Client: A tetratricopeptide repeat protein from Bacilli presents helices where greasy side chains lie among charged ones. How can a minibinder cover the former while accommodating the latter?

The target is: MFKGLFKKRNSHVPKKEENQTPETKPARDPEELKQELHHLQQQLRQAEDGDKITILNNLGQIYQELGDADQAIQYFEKSLAEKEQFGSAYNGLLFLYDRKRQEAARAKNDDEIQKWVSKMDRLVDMSKRVMRSSLS

The starting binder is: QPRRYFSPEQMREMFNFFELIFRIFARANDDEDDDAAFEQIMERELDEFFEFFLDIDESDFEDFLDDDERRMFRRIKREIRRLRRRRRR

Structure prediction before any mutation:
Amino acid sequence: MFKGLFKKRNSHVPKKEENQTPETKPARDPEELKQELHHLQQQLRQAEDGDKITILNNLGQIYQELGDADQAIQYFEKSLAEKEQFGSAYNGLLFLYDRKRQEAARAKNDDEIQKWVSKMDRLVDMSKRVMRSSLS
Amino acid sequence: QPRRYFSPEQMREMFNFFELIFRIFARANDDEDDDAAFEQIMERELDEFFEFFLDIDESDFEDFLDDDERRMFRRIKREIRRLRRRRRR
């Protein structure tokens, strides 16, 4: 059991900011978020491959701040489809999939529990591939 | 061009991902209402991550982490080694 290390880290550093959860920050004005969303969508249509990943990650974060978990998941998943690399998409998806699994568990919806557990399992498997391809 | 090492930014993001996995696992271990199938999947995945995490050379992290983070990384490795010795049995 590895519980002690997380408790120490939690008391020294706000873990939610490190784990890219925008709900630990002061909420931004929804109208400002929607304006930024519009600009990012325009940029996405014109983006080259390298810039595209950053824009998709930012879109995912904006939708997460707006409370639209389904859209946030879609944009983070698009980001990983462009390139499997560690970053806000990996961390965002792991957090959101776990939230969805917890919601399904509270609703006692076994099919939804299995859906989100499977997505978490695939995400972890993908991270192992990324680690292997990145090691010298 | 693709080497088998992470850039400084990728190393930090990988560490953040591991920390999030550990937080999820620790919460599940403390919450007795969590699904047993989920705990088994996370335990299996953690064992594979532990094997990989132990293989990472500490020198690959030193320049990317502050002193507190480096101490935490070394502590995590020690606890993983203890846990793996117990769980192999």

Consultant: We can compare each variant with the incumbent, the best design so far. All structures and binding effects here are computed, not measured.

Client: If the starting design acquires F18V, I41L and F52Y, which way does binding move?

Consultant: Upward, most likely, making this the incumbent. On the binder, Val18 gives up the target's Met131, while Leu41 adds Val117 to its Asp121 contact. Tyr52 keeps Met131 and trades Leu135 for Arg132. No substitution can take sole credit.

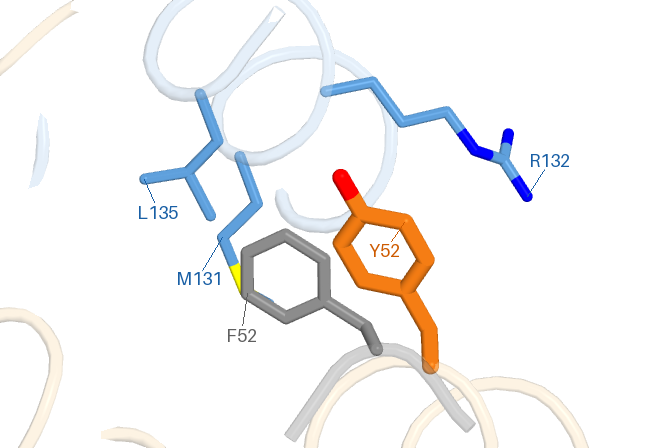
F52Y near target Met131, Arg132 and Leu135, with the old side chain gray, the new orange and target residues blue. The close-ups each come from a single predicted structure, whose polar contacts are dashed; only those that persist from model to model count as bonds in the text.

Client: Do F17S and E79N reduce binding?

Consultant: No, predicted binding increases, and both carry forward. The binder repositions, and its Ser17 covers less than phenylalanine did but retains target Phe86 and Tyr90 and hydrogen-bonds to Asn91. A small polar group may fit better here. Binder position 79 makes no lasting contact either way.

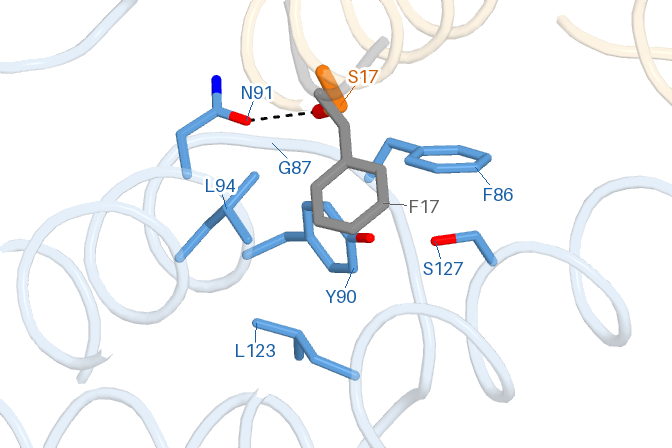
F17S among target Phe86, Tyr90 and Asn91.

Client: Gain, loss or no change from S17G and F38A?

Consultant: A predicted loss. Glycine removes the binder's hydroxyl and its bond to target Asn91. Alanine on the second helix cannot replace the ring that lay against target Arg101, Val117 and Met120.

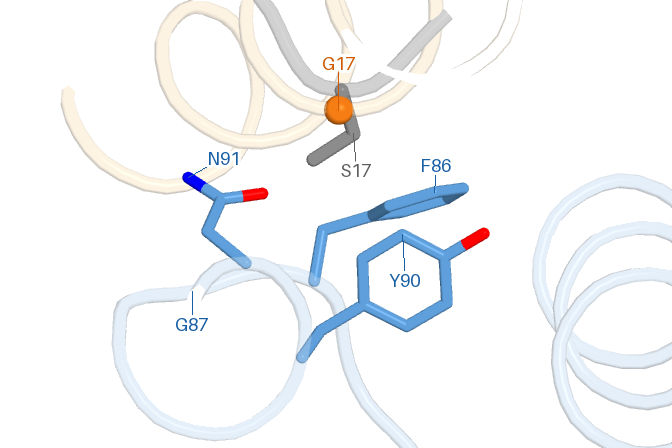
S17G beside target Phe86, Tyr90 and Asn91.

Client: Where would S17Y, I21T and F38W take binding?

Consultant: Downward, most likely. Binder Tyr17 bonds to target Ser127 instead of Asn91, and Thr21 loses isoleucine's hold on Tyr90 and Leu94. Binder Trp38 keeps the old partners, but the complex rearranges, perhaps to accommodate the larger rings.

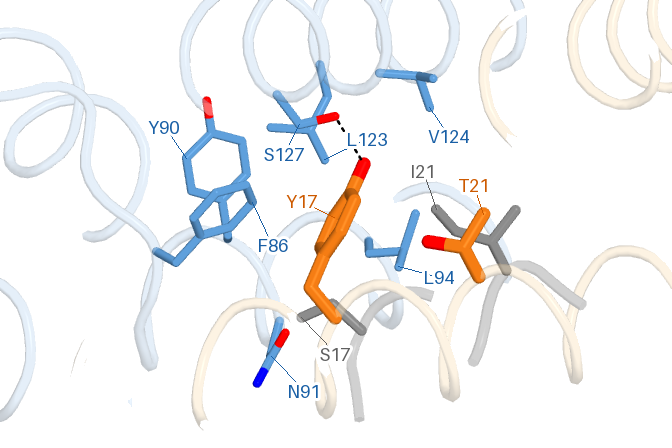
S17Y and I21T near target Tyr90, Leu94 and Ser127.

Client: Do E13P and R44L reduce binding?

Consultant: Yes, sharply in the prediction, which finds no reliable binding arrangement. Proline may distort the first helix where it meets target Phe86 and Gly87, and leucine cannot preserve binder Arg44's salt bridge to target Asp121.

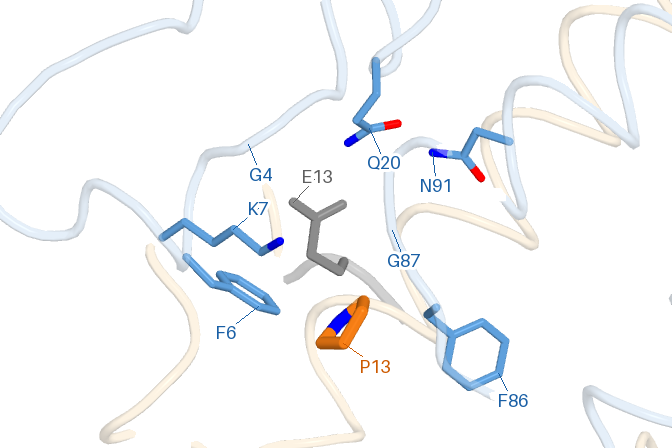
E13P, overlaid on the earlier pose, near target Phe86 and Gly87.

Client: Gain, loss or no change from N16S, R27E and E45G?

Consultant: A predicted loss. Binder Ser16 gains a hydrogen bond to target Asn91, but reversing the charge at 27 breaks a salt bridge to target Asp98. Glycine at 45 escapes the like charges of target Asp121 and Asp125, yet sacrifices the Lys128 bridge and most contact with Val124.

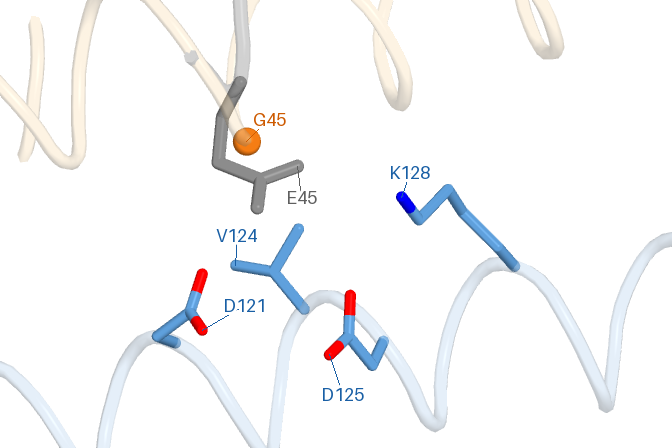
E45G facing target Asp121, Val124, Asp125 and Lys128.

Client: Suppose the incumbent acquires Q10E and Y52D. Which way does binding go?

Consultant: Probably nowhere, so the incumbent stays. Binder Asp52 exchanges tyrosine's packing against target Met131 and Arg132 for a salt bridge to Arg132, possibly an even trade. Binder Glu10 only grazes target Lys83.

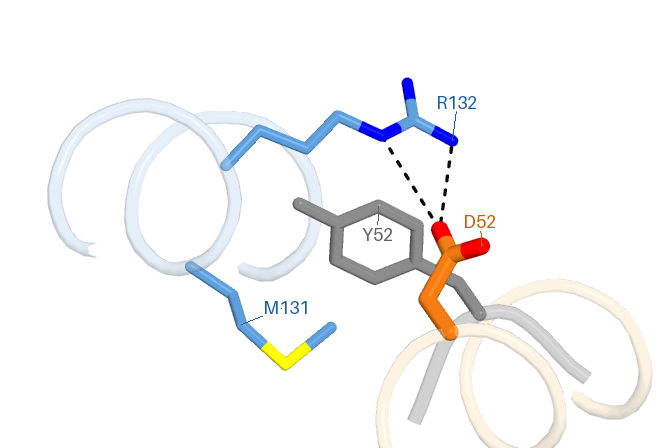
Y52D beside target Met131 and Arg132.

Client: Do R4N, L20Y and I24A reduce binding?

Consultant: Yes, greatly, by prediction. Binder Tyr20 reaches target Phe95 and bonds to Asp98, but Ala24 loses Leu94 and scarcely reaches Asp98. That lost nonpolar cover may matter, as binder position 4 has only faint contacts either way.

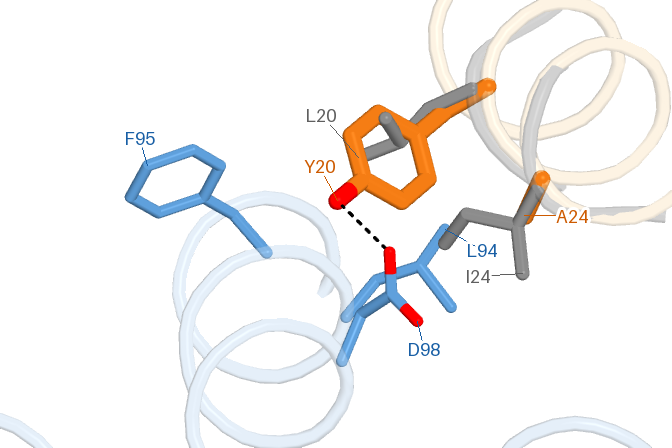
L20Y and I24A near target Leu94, Phe95 and Asp98, with the old binder overlaid on the new pose.

Client: Gain, loss or no change from E9D and S17L?

Consultant: A large predicted loss. Binder position 9 stays out of steady contact. Binder Leu17 still meets target Phe86 and Tyr90 but loses the Asn91 bond, suggesting that nonpolar bulk cannot replace serine's hydroxyl.

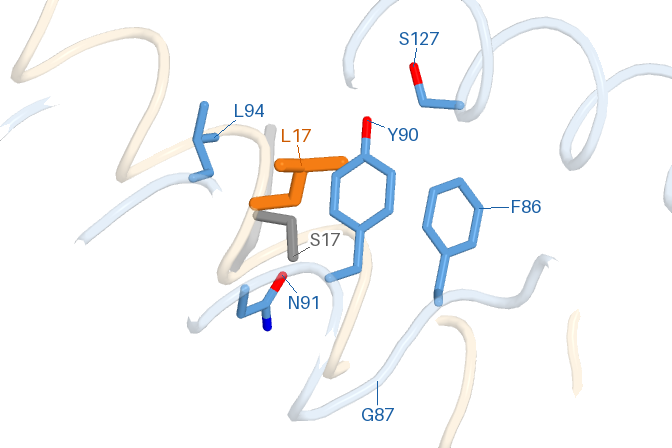
S17L among target Phe86, Tyr90 and Asn91.

Client: Which direction would binding take with V18A, I24L and L41A?

Consultant: Downward, most likely. Binder position 18 remains uninvolved, and Leu24 keeps target Leu94 and Asp98. Binder Ala41 largely lets go of target Val117 and Asp121, a plausible cause, and the binder resettles.

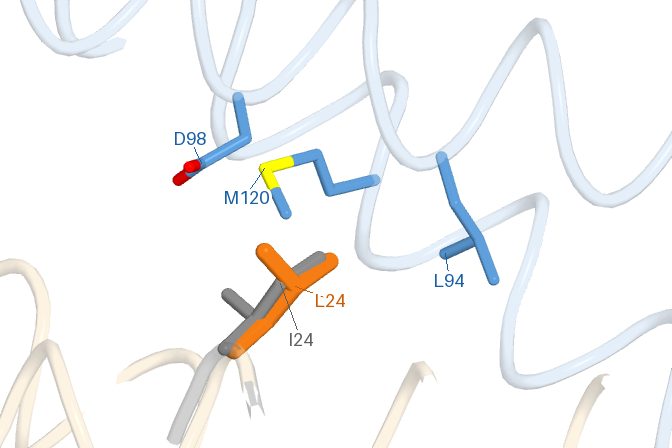
I24L near target Leu94, Asp98 and Met120.

Client: Do Q10I, I24L and D34Y reduce binding?

Consultant: Yes, predicted binding falls. Binder Ile10 finds no partner and Leu24 again keeps its neighbors. The clearest casualty is the salt bridge from the binder's loop residue Asp34 to target Arg101, which tyrosine cannot form.

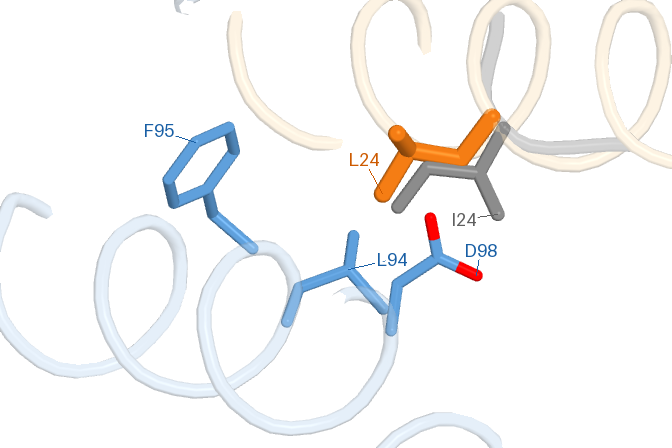
I24L near target Leu94, Phe95 and Asp98, with the old binder overlaid on the new pose.

Client: Gain, loss or no change from E13N and S17R?

Consultant: A large predicted loss, with no dependable docking. The binder loses an acid beside target Phe86 and Gly87, and a long cation replaces the serine bonded to Asn91. Either could be responsible.

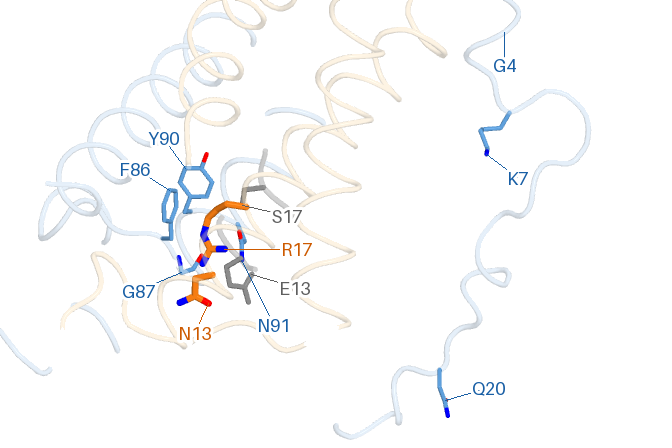
S17R and E13N near target Phe86, Gly87 and Asn91.

Client: If the incumbent takes E13D, I21L and E48D, where does binding move?

Consultant: Upward, most likely, and all three carry forward. The shorter acids keep their target partners: Phe86 and Gly87 for Asp13, the Lys128 bridge for Asp48. Binder Leu21 keeps target Leu94 and swaps Tyr90 for Val124, while Ser17 adds a bond to the target's Gly87 backbone. Together these suggest a closer fit.

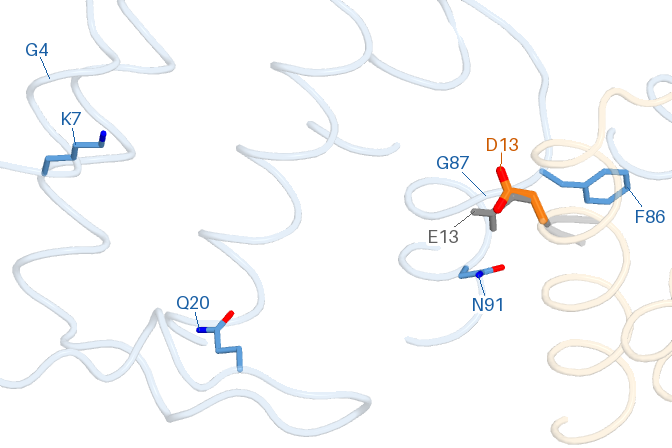
E13D beside target Phe86, Gly87 and Asn91.

Client: Do P2L and I24Q reduce binding?

Consultant: Yes, a drop is predicted. Binder Leu2 meets target Leu135 as proline did. Binder Gln24 keeps target Asp98 but loses Leu94, which an amide probably covers poorly.

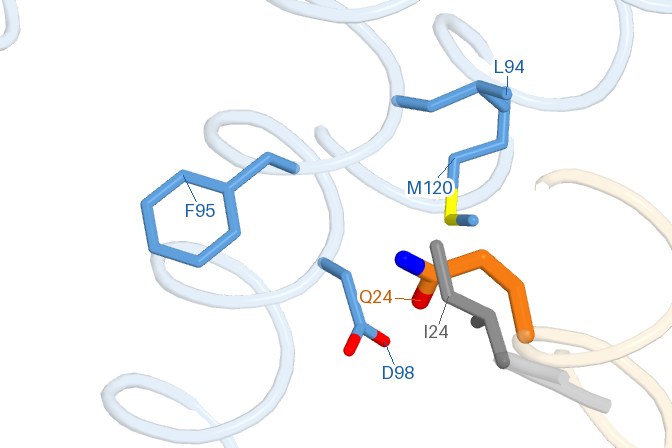
I24Q near target Leu94 and Asp98.

Client: Gain, loss or no change from L20W, L21Q and R27Q?

Consultant: A large predicted loss, despite new hydrogen bonds from binder Trp20 to the target's Asn91 backbone and from Gln21 to Tyr90. Binder Gln21 loses target Val124, position 27 loses its faint contacts, and the binder moves. Bulk and polarity may suit the Leu94 patch poorly.

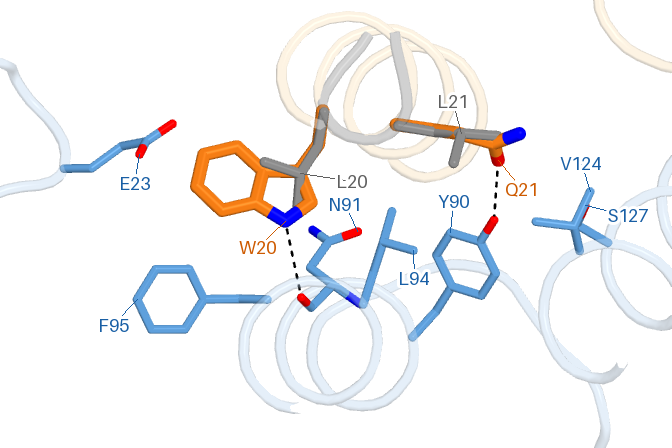
L20W and L21Q near target Tyr90, Asn91 and Leu94, with the old binder overlaid on the new pose.

Client: Which way would F6H, D13M and R27I send binding?

Consultant: Steeply downward, most likely, with no trustworthy complex. Histidine replaces the binder's nonpolar ring against target Met131 and Ser134, and methionine removes the acid beside Phe86 and Gly87. Binder Arg27 had only brushed target Asp98 and Gln102.

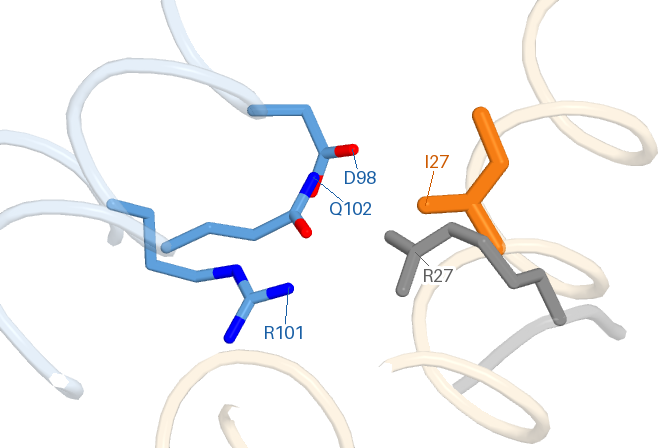
R27I, overlaid on the earlier pose, near target Asp98, Arg101 and Gln102.

Client: Which design is best overall?

Consultant: The one combining F18V, I41L, F52Y, F17S, E79N, E13D, I21L and E48D. It is predicted to bind far better than the start, with a confidently modelled interface.

Its sequence is: QPRRYFSPEQMRDMFNSVELLFRIFARANDDEDDDAAFEQLMERELDDFFEYFLDIDESDFEDFLDDDERRMFRRIKRNIRRLRRRRRR

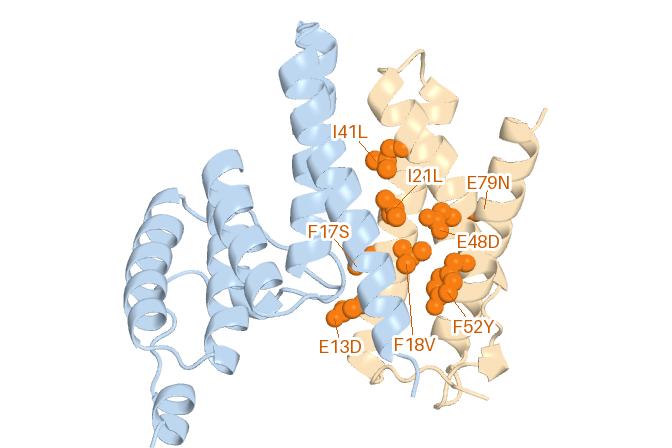
The final complex, with the target pale blue, the binder pale orange and changed side chains as orange spheres.

Client: So what does this target want?

Consultant: On the binder's first helix, the predictions favor a small hydrogen-bonding serine at 17, facing target Gly87 and Asn91, and an acid at 13, though contacts do not explain that charge preference. Binder Leu20, Leu21 and Ile24 cover target Leu94. Nonpolar Phe38, Leu41 and Phe49 cover the target from Val117 to Met131, which binder Phe6 and Met14 also meet.

Around that core, they favor complementary charges: binder Asp34 and Asp35 against target Arg101, Arg44 against Asp121, and Glu45 and Asp48 against Lys128. Binder position 52 appears to accept tyrosine or aspartate.

Avoid bulk or glycine at binder position 17, polar residues at 21 and 24, large rings at 20, and trimming the core to alanine. Since substitutions came in groups, each preference remains an inference.